# Mutating a minibinder against Natrinema TFB

The target is transcription initiation factor TFB from Natrinema, possibly a single domain of it. TFB is the archaeal counterpart of eukaryotic TFIIB.

Target sequence: MNVELELPAQPIAATDRILRLATELEVPDHVRRRALELAQRACERGLTIGCRPSGVAAGCLYLAAQRVGLCLSQQRIADIASTSPNTLRSRRDELLEIDT

The starting design is a 76-residue minibinder.

Starting sequence: SFTLANRAFFAYDDPPSNDKAAIRLLKAYIKEVKKRDGKSKKGKKKIKLAKQAIKLIKKDETDKALEVLQELNKLQ

The site on the target centers on a loop, G69 to S73, and takes in the helical residues Y62, Q66 to V68, Q74 to R76, R89 and R92. The binder faces it with helix 1, helix 4 and nearby loops.

All structures and binding effects here are computed, and however believable, none has been measured. Each variant is compared with the parent sequence, the best design up to that point.

## Q70→E

Binder Q70, in helix 4, only grazes target C71, L72, S73 and R76. The glutamate variant comes out ahead in the prediction and becomes the parent sequence.

E70 rests against C71 and L72, hydrogen-bonds to the S73 backbone and forms a salt bridge with R76. Glutamate has the same reach as glutamine, so its negative charge is probably what turns a loose approach into a settled contact.

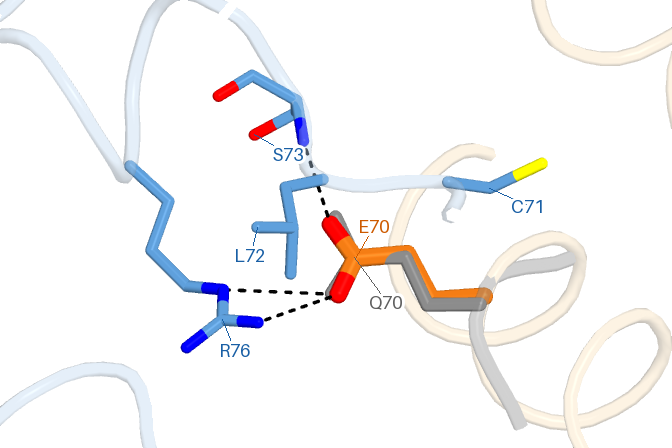
Q70→E beside target C71, L72, S73 and R76, with the old side chain gray, the new one orange and target residues blue. Here and below, any dashes link polar atoms that lie close in one sampled model; the text follows the consensus of the predictions, so the two can differ.

## D13→N

In helix 1, binder D13 lies against target S73 and Q74 and hydrogen-bonds to the Q74 backbone. Asparagine is predicted to impair binding severely, and D13 stays.

The variant has no reliable placement on the target. Q74 sits at the start of a helix, where exposed backbone NH groups welcome a carboxylate, and a neutral amide may be a poor substitute.

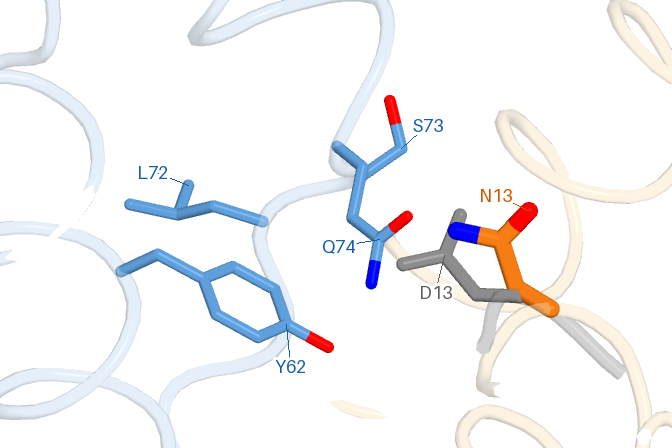
D13→N overlaid on the parent's pose, with target Y62, L72, S73 and Q74.

## N6→Q

Binder N6, also in helix 1, touches target C71. With glutamine here, the design comes out far ahead in the prediction, and the mutation joins E70 in the parent sequence.

Q6 keeps the C71 contact, lies against G69 and hydrogen-bonds to its backbone. Binder D13 also gains a hydrogen bond to target Y62. The extra methylene likely lets the amide reach a stretch of backbone that glycine leaves exposed.

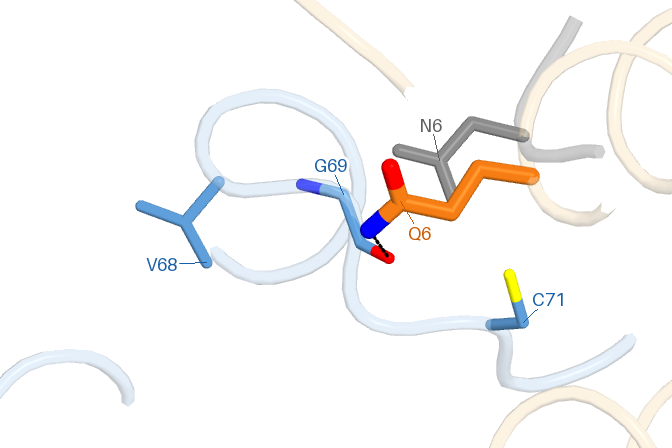
N6→Q with target V68, G69 and C71.

## P15→G

Binder P15 sits in the loop after helix 1, against target R89. Glycine is predicted to impair binding, so proline is retained.

G15 makes no lasting contact. Binder F2 picks up target R67 and binder F10 picks up target Y62, but binder E70 loses its contacts with target C71 and L72 and a hydrogen bond to S73. Proline may both supply a surface for R89 and stiffen the loop.

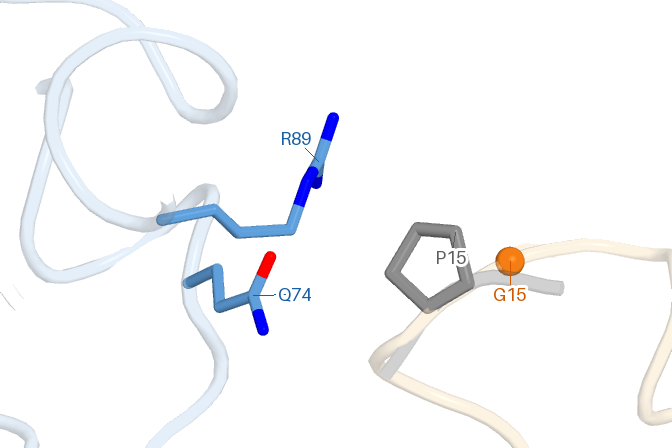
P15→G with target Q74 and R89.

## L75→A

Binder L75, near the end of helix 4, has no persistent contact with the target. Alanine leaves predicted binding essentially unchanged, and the parent sequence keeps leucine.

A75 makes no contact either. Both residues suit a helix, which may explain the tolerance at a position outside the interface.

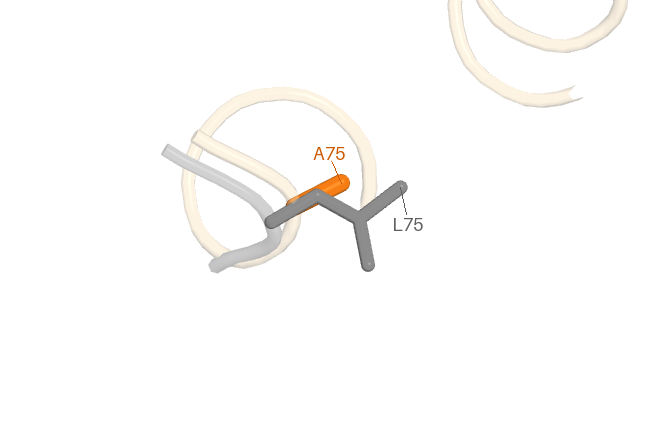
L75→A, with no target residue near enough to draw.

## F9→L

From helix 1, binder F9 covers target C71, L72 and S73. The leucine variant falls far behind in the prediction and is dropped.

No dependable bound arrangement emerges. Leucine is hydrophobic too, so the broad, flat ring of phenylalanine seems to matter for spanning this part of the loop.

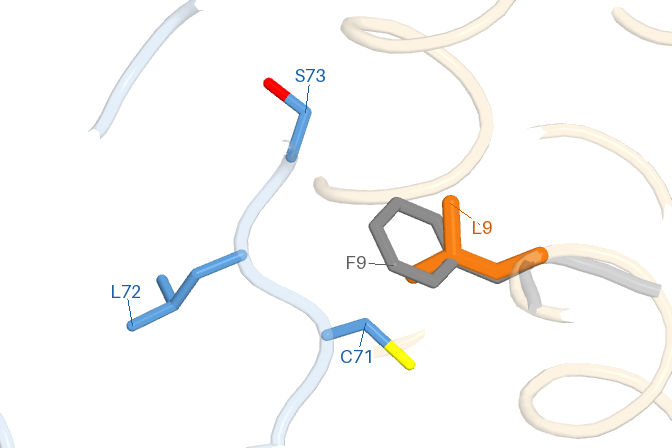
F9→L overlaid on the parent's pose, with target C71, L72 and S73.

## F10→R

Its neighbor, binder F10, nestles against target Q66, G69 and C71. The prediction is that arginine badly impairs binding, so F10 remains.

The complex no longer has a well-defined geometry. Losing the ring's nonpolar packing is a likely cause, and a positive charge may be an added burden at an arginine-rich site.

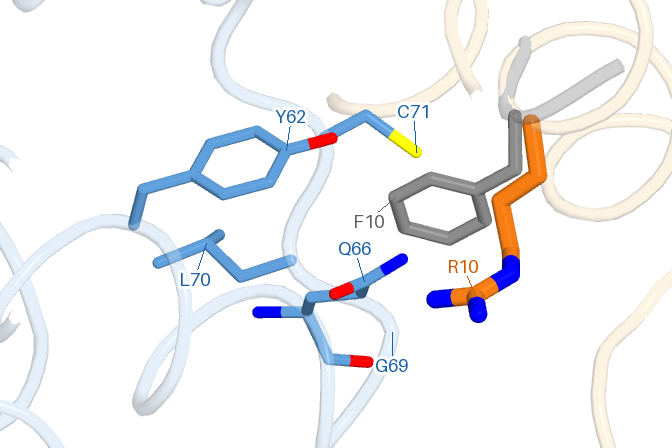
F10→R overlaid on the parent's pose, with target Y62, Q66, G69, L70 and C71.

## E61→Q

Binder E61 lies in a loop and has no consistent target contact. The glutamine variant comes out about level in the prediction and is not carried forward.

Q61 likewise stays clear of the target. Charge seems to matter little here, which suggests that the benefit of binder E70 is local and not just a matter of net charge.

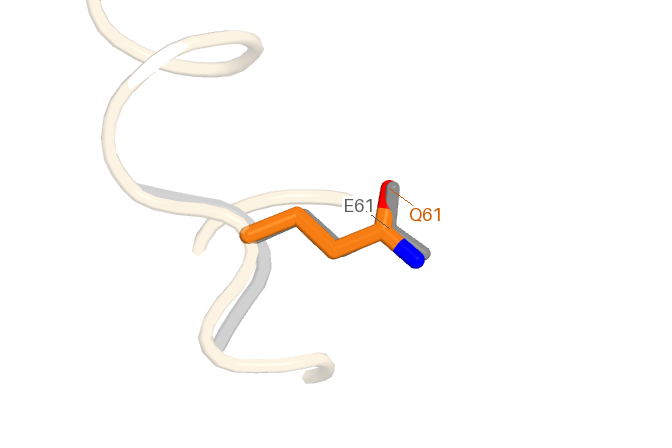
E61→Q, with no target residue in drawing range.

## L66→F

Binder L66, in helix 4, leans on target S73. Phenylalanine puts the design behind in the prediction, and leucine stays.

F66 still touches S73, and binder D14 gains a hydrogen bond to target Q66. However, binder E70 loses its contacts with target C71 and L72 and a hydrogen bond to S73. The larger ring may displace E70, one helical turn away.

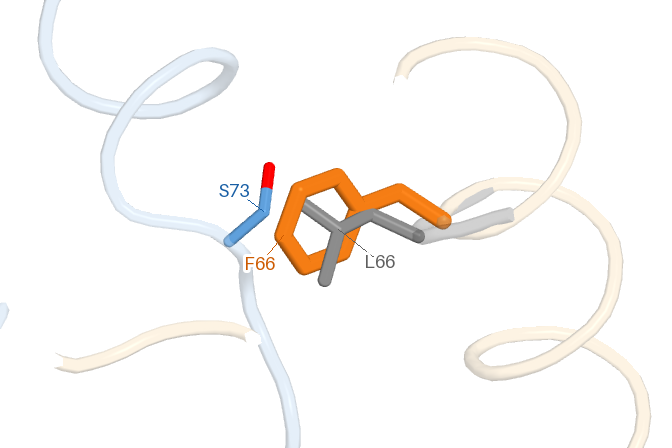
L66→F with target S73.

## E70→N

In the parent sequence, binder E70 touches target C71 and L72, hydrogen-bonds to S73, including its backbone, and pairs with R76. Asparagine is predicted to impair binding greatly and is rejected.

N70 merely brushes C71. Being shorter and neutral, it apparently cannot maintain the polar links to S73 and R76.

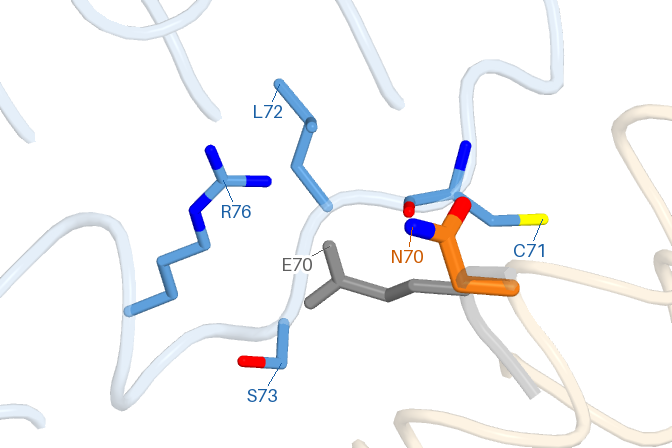
E70→N with target C71, L72, S73 and R76.

## E70→V

Valine replaces the same binder glutamate, which bridges the target's C71–S73 stretch and R76. This variant comes out behind in the prediction, so E70 stays.

V70 hardly reaches C71, and its side chain cannot form hydrogen bonds or a salt bridge. Binder Q6 loses target C71, and binder D13 loses its Y62 bond and Q74 packing. New links from binder F2 to target R67 and binder D14 to target Q66 apparently do not fully compensate. Why valine costs less than asparagine is uncertain.

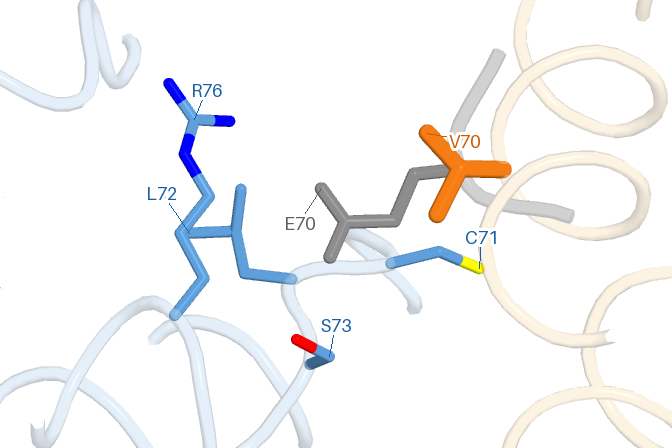
E70→V with target C71, L72, S73 and R76.

## F2→V

Binder F2, in the N-terminal loop, lies across target V68 and G69. Predicted binding is heavily impaired with valine, and phenylalanine is kept.

V2 has no stable contact, while binder D13 loses its packing against target Q74 and binder E70 loses target L72. The large ring may pin down one edge of the interface and so steady distant contacts.

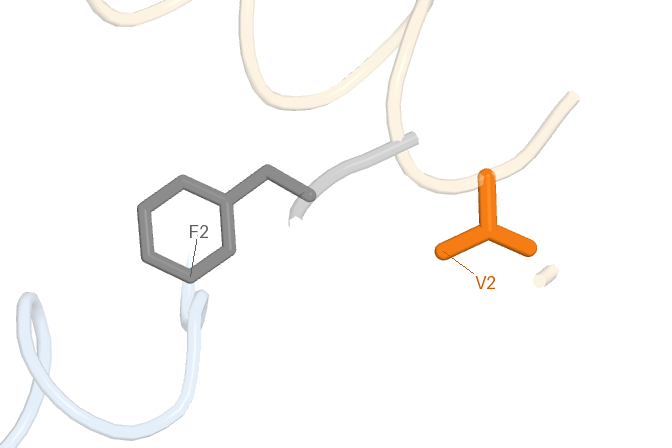
F2→V with the old binder overlaid on the new pose and no target residue close enough to draw.

## D14→T

Just past helix 1, binder D14 hydrogen-bonds to target Q74 and forms a salt bridge with R92. Threonine lands far behind in the prediction and is not adopted.

T14 only skims target Y62 and Q74. A neutral hydroxyl cannot replace the charge pairing with R92, which probably explains much of the loss.

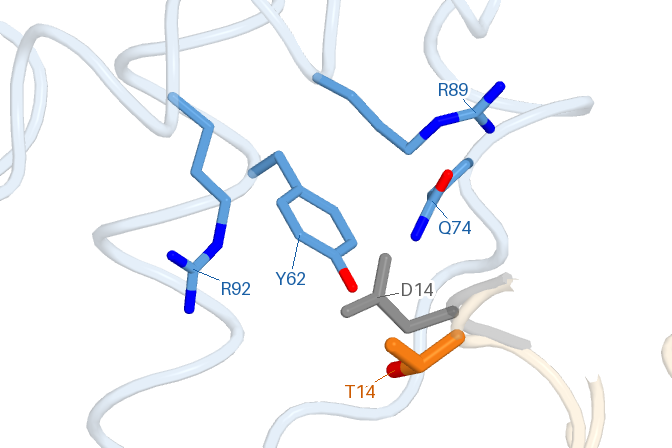
D14→T with target Y62, Q74, R89 and R92.

## F10→N

Asparagine takes the place of the binder ring that meets target Q66, G69 and C71. It is predicted to impair binding sharply, leaving the parent sequence as it is.

The binder's position on the target becomes uncertain. Since a small neutral residue fares as poorly as arginine, the missing ring is a better common explanation than charge.

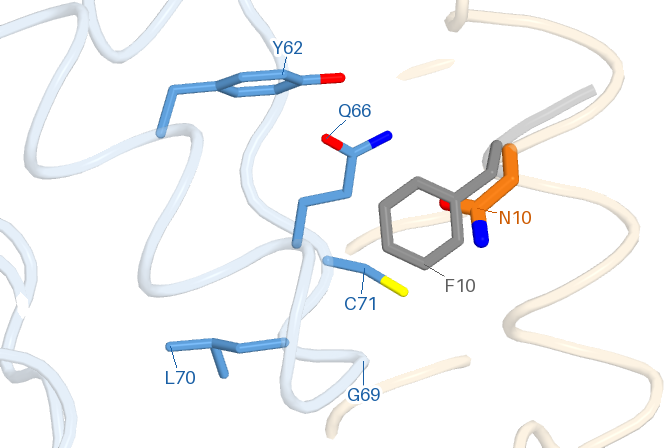
F10→N overlaid on the parent's pose, with target Y62, Q66, G69, L70 and C71.

## E70→D

This mutation shortens binder E70, the partner of target C71, L72, S73 and R76, by one methylene. The variant comes out a long way behind in the prediction and is discarded.

It yields no trustworthy docked structure. Charge alone appears insufficient, and the carboxylate probably needs glutamate's length to engage S73 and R76 together.

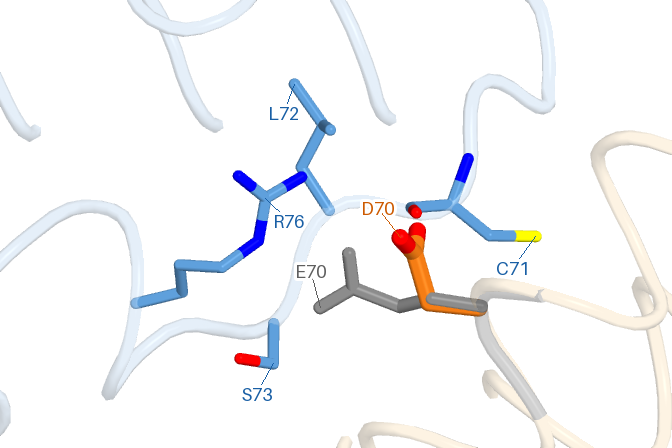
E70→D overlaid on the parent's pose, with target C71, L72, S73 and R76.

## D13→T

Binder D13 now hydrogen-bonds to target Y62 as well as the Q74 backbone, and lies against S73 and Q74. Threonine is predicted to impair binding drastically, so aspartate remains.

No convincing bound position is found. Threonine and asparagine can both form hydrogen bonds, so their shared penalty points to a need for the carboxylate.

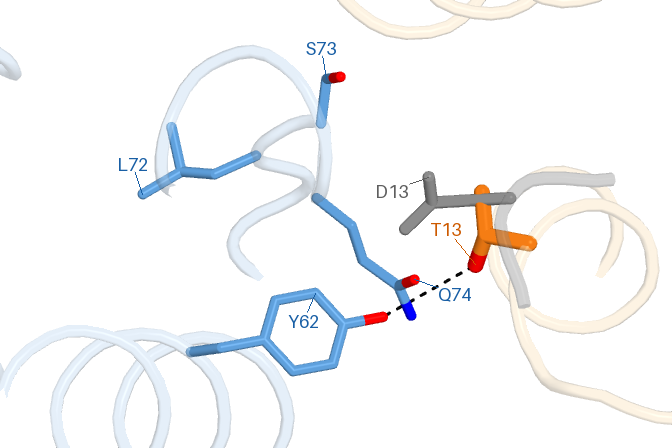
D13→T with target Y62, L72, S73 and Q74.

## E70→R

Arginine reverses the charge of binder E70, which sits against the target's C71–S73 stretch and pairs with R76. In the prediction, the variant comes out far behind, and glutamate is retained.

R70 places a positive charge close to R76, likely turning attraction into repulsion. Binder F2 gains target R67, but binder D13 loses its Y62 bond and Q74 packing.

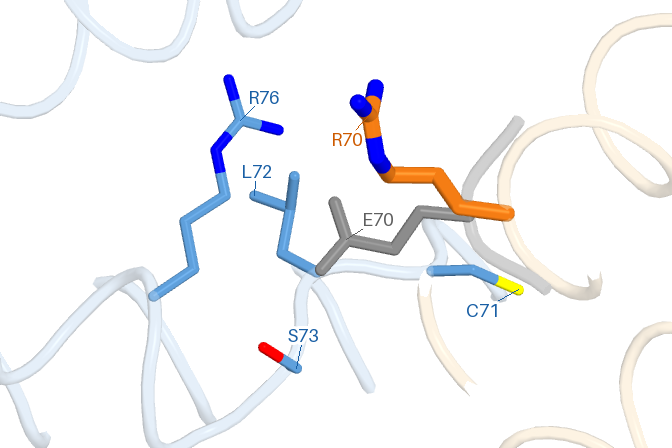
E70→R with target C71, L72, S73 and R76.

## The resulting design

The best design carries Q70→E and N6→Q. It comes out far ahead of the starting design in the prediction, and its interface is modelled with confidence.

Final sequence: SFTLAQRAFFAYDDPPSNDKAAIRLLKAYIKEVKKRDGKSKKGKKKIKLAKQAIKLIKKDETDKALEVLEELNKLQ

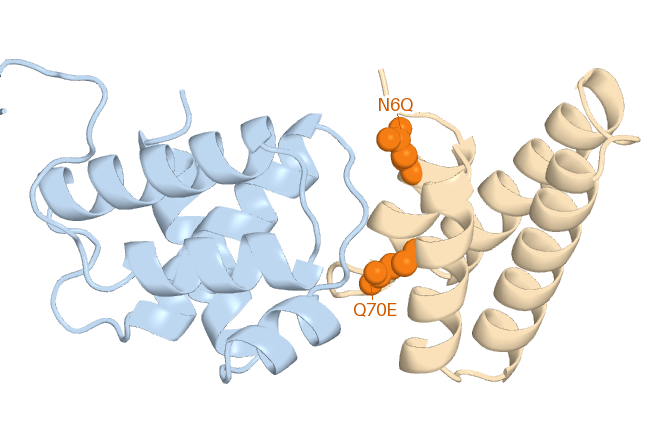
The whole final complex, with the target pale blue, the binder pale orange and the side chains that differ from the start as orange spheres.

## What this target wants from a binder

The predictions favor aromatic rings along the target's V68–S73 stretch: binder F2 on V68 and G69, F10 on Q66, G69 and C71, and F9 on C71 to S73. Beside them, glutamine at binder position 6 is preferred to asparagine, apparently because it reaches the target's G69 backbone.

They also favor precisely placed carboxylates. Binder D13 meets target Y62 and the Q74 backbone, binder D14 meets target Q74 and R92, and binder E70 meets target S73 and R76. Binder P15 against target R89 and binder L66 against target S73 provide support. Binder N73 touches target C71 but is untested, while binder positions 61 and 75 tolerate the mutations tried.

In these models, the changes to avoid are replacing the rings with smaller or polar side chains, neutralizing the interface acids, shortening binder E70 or reversing its charge, putting glycine at binder position 15, and adding bulk at binder position 66.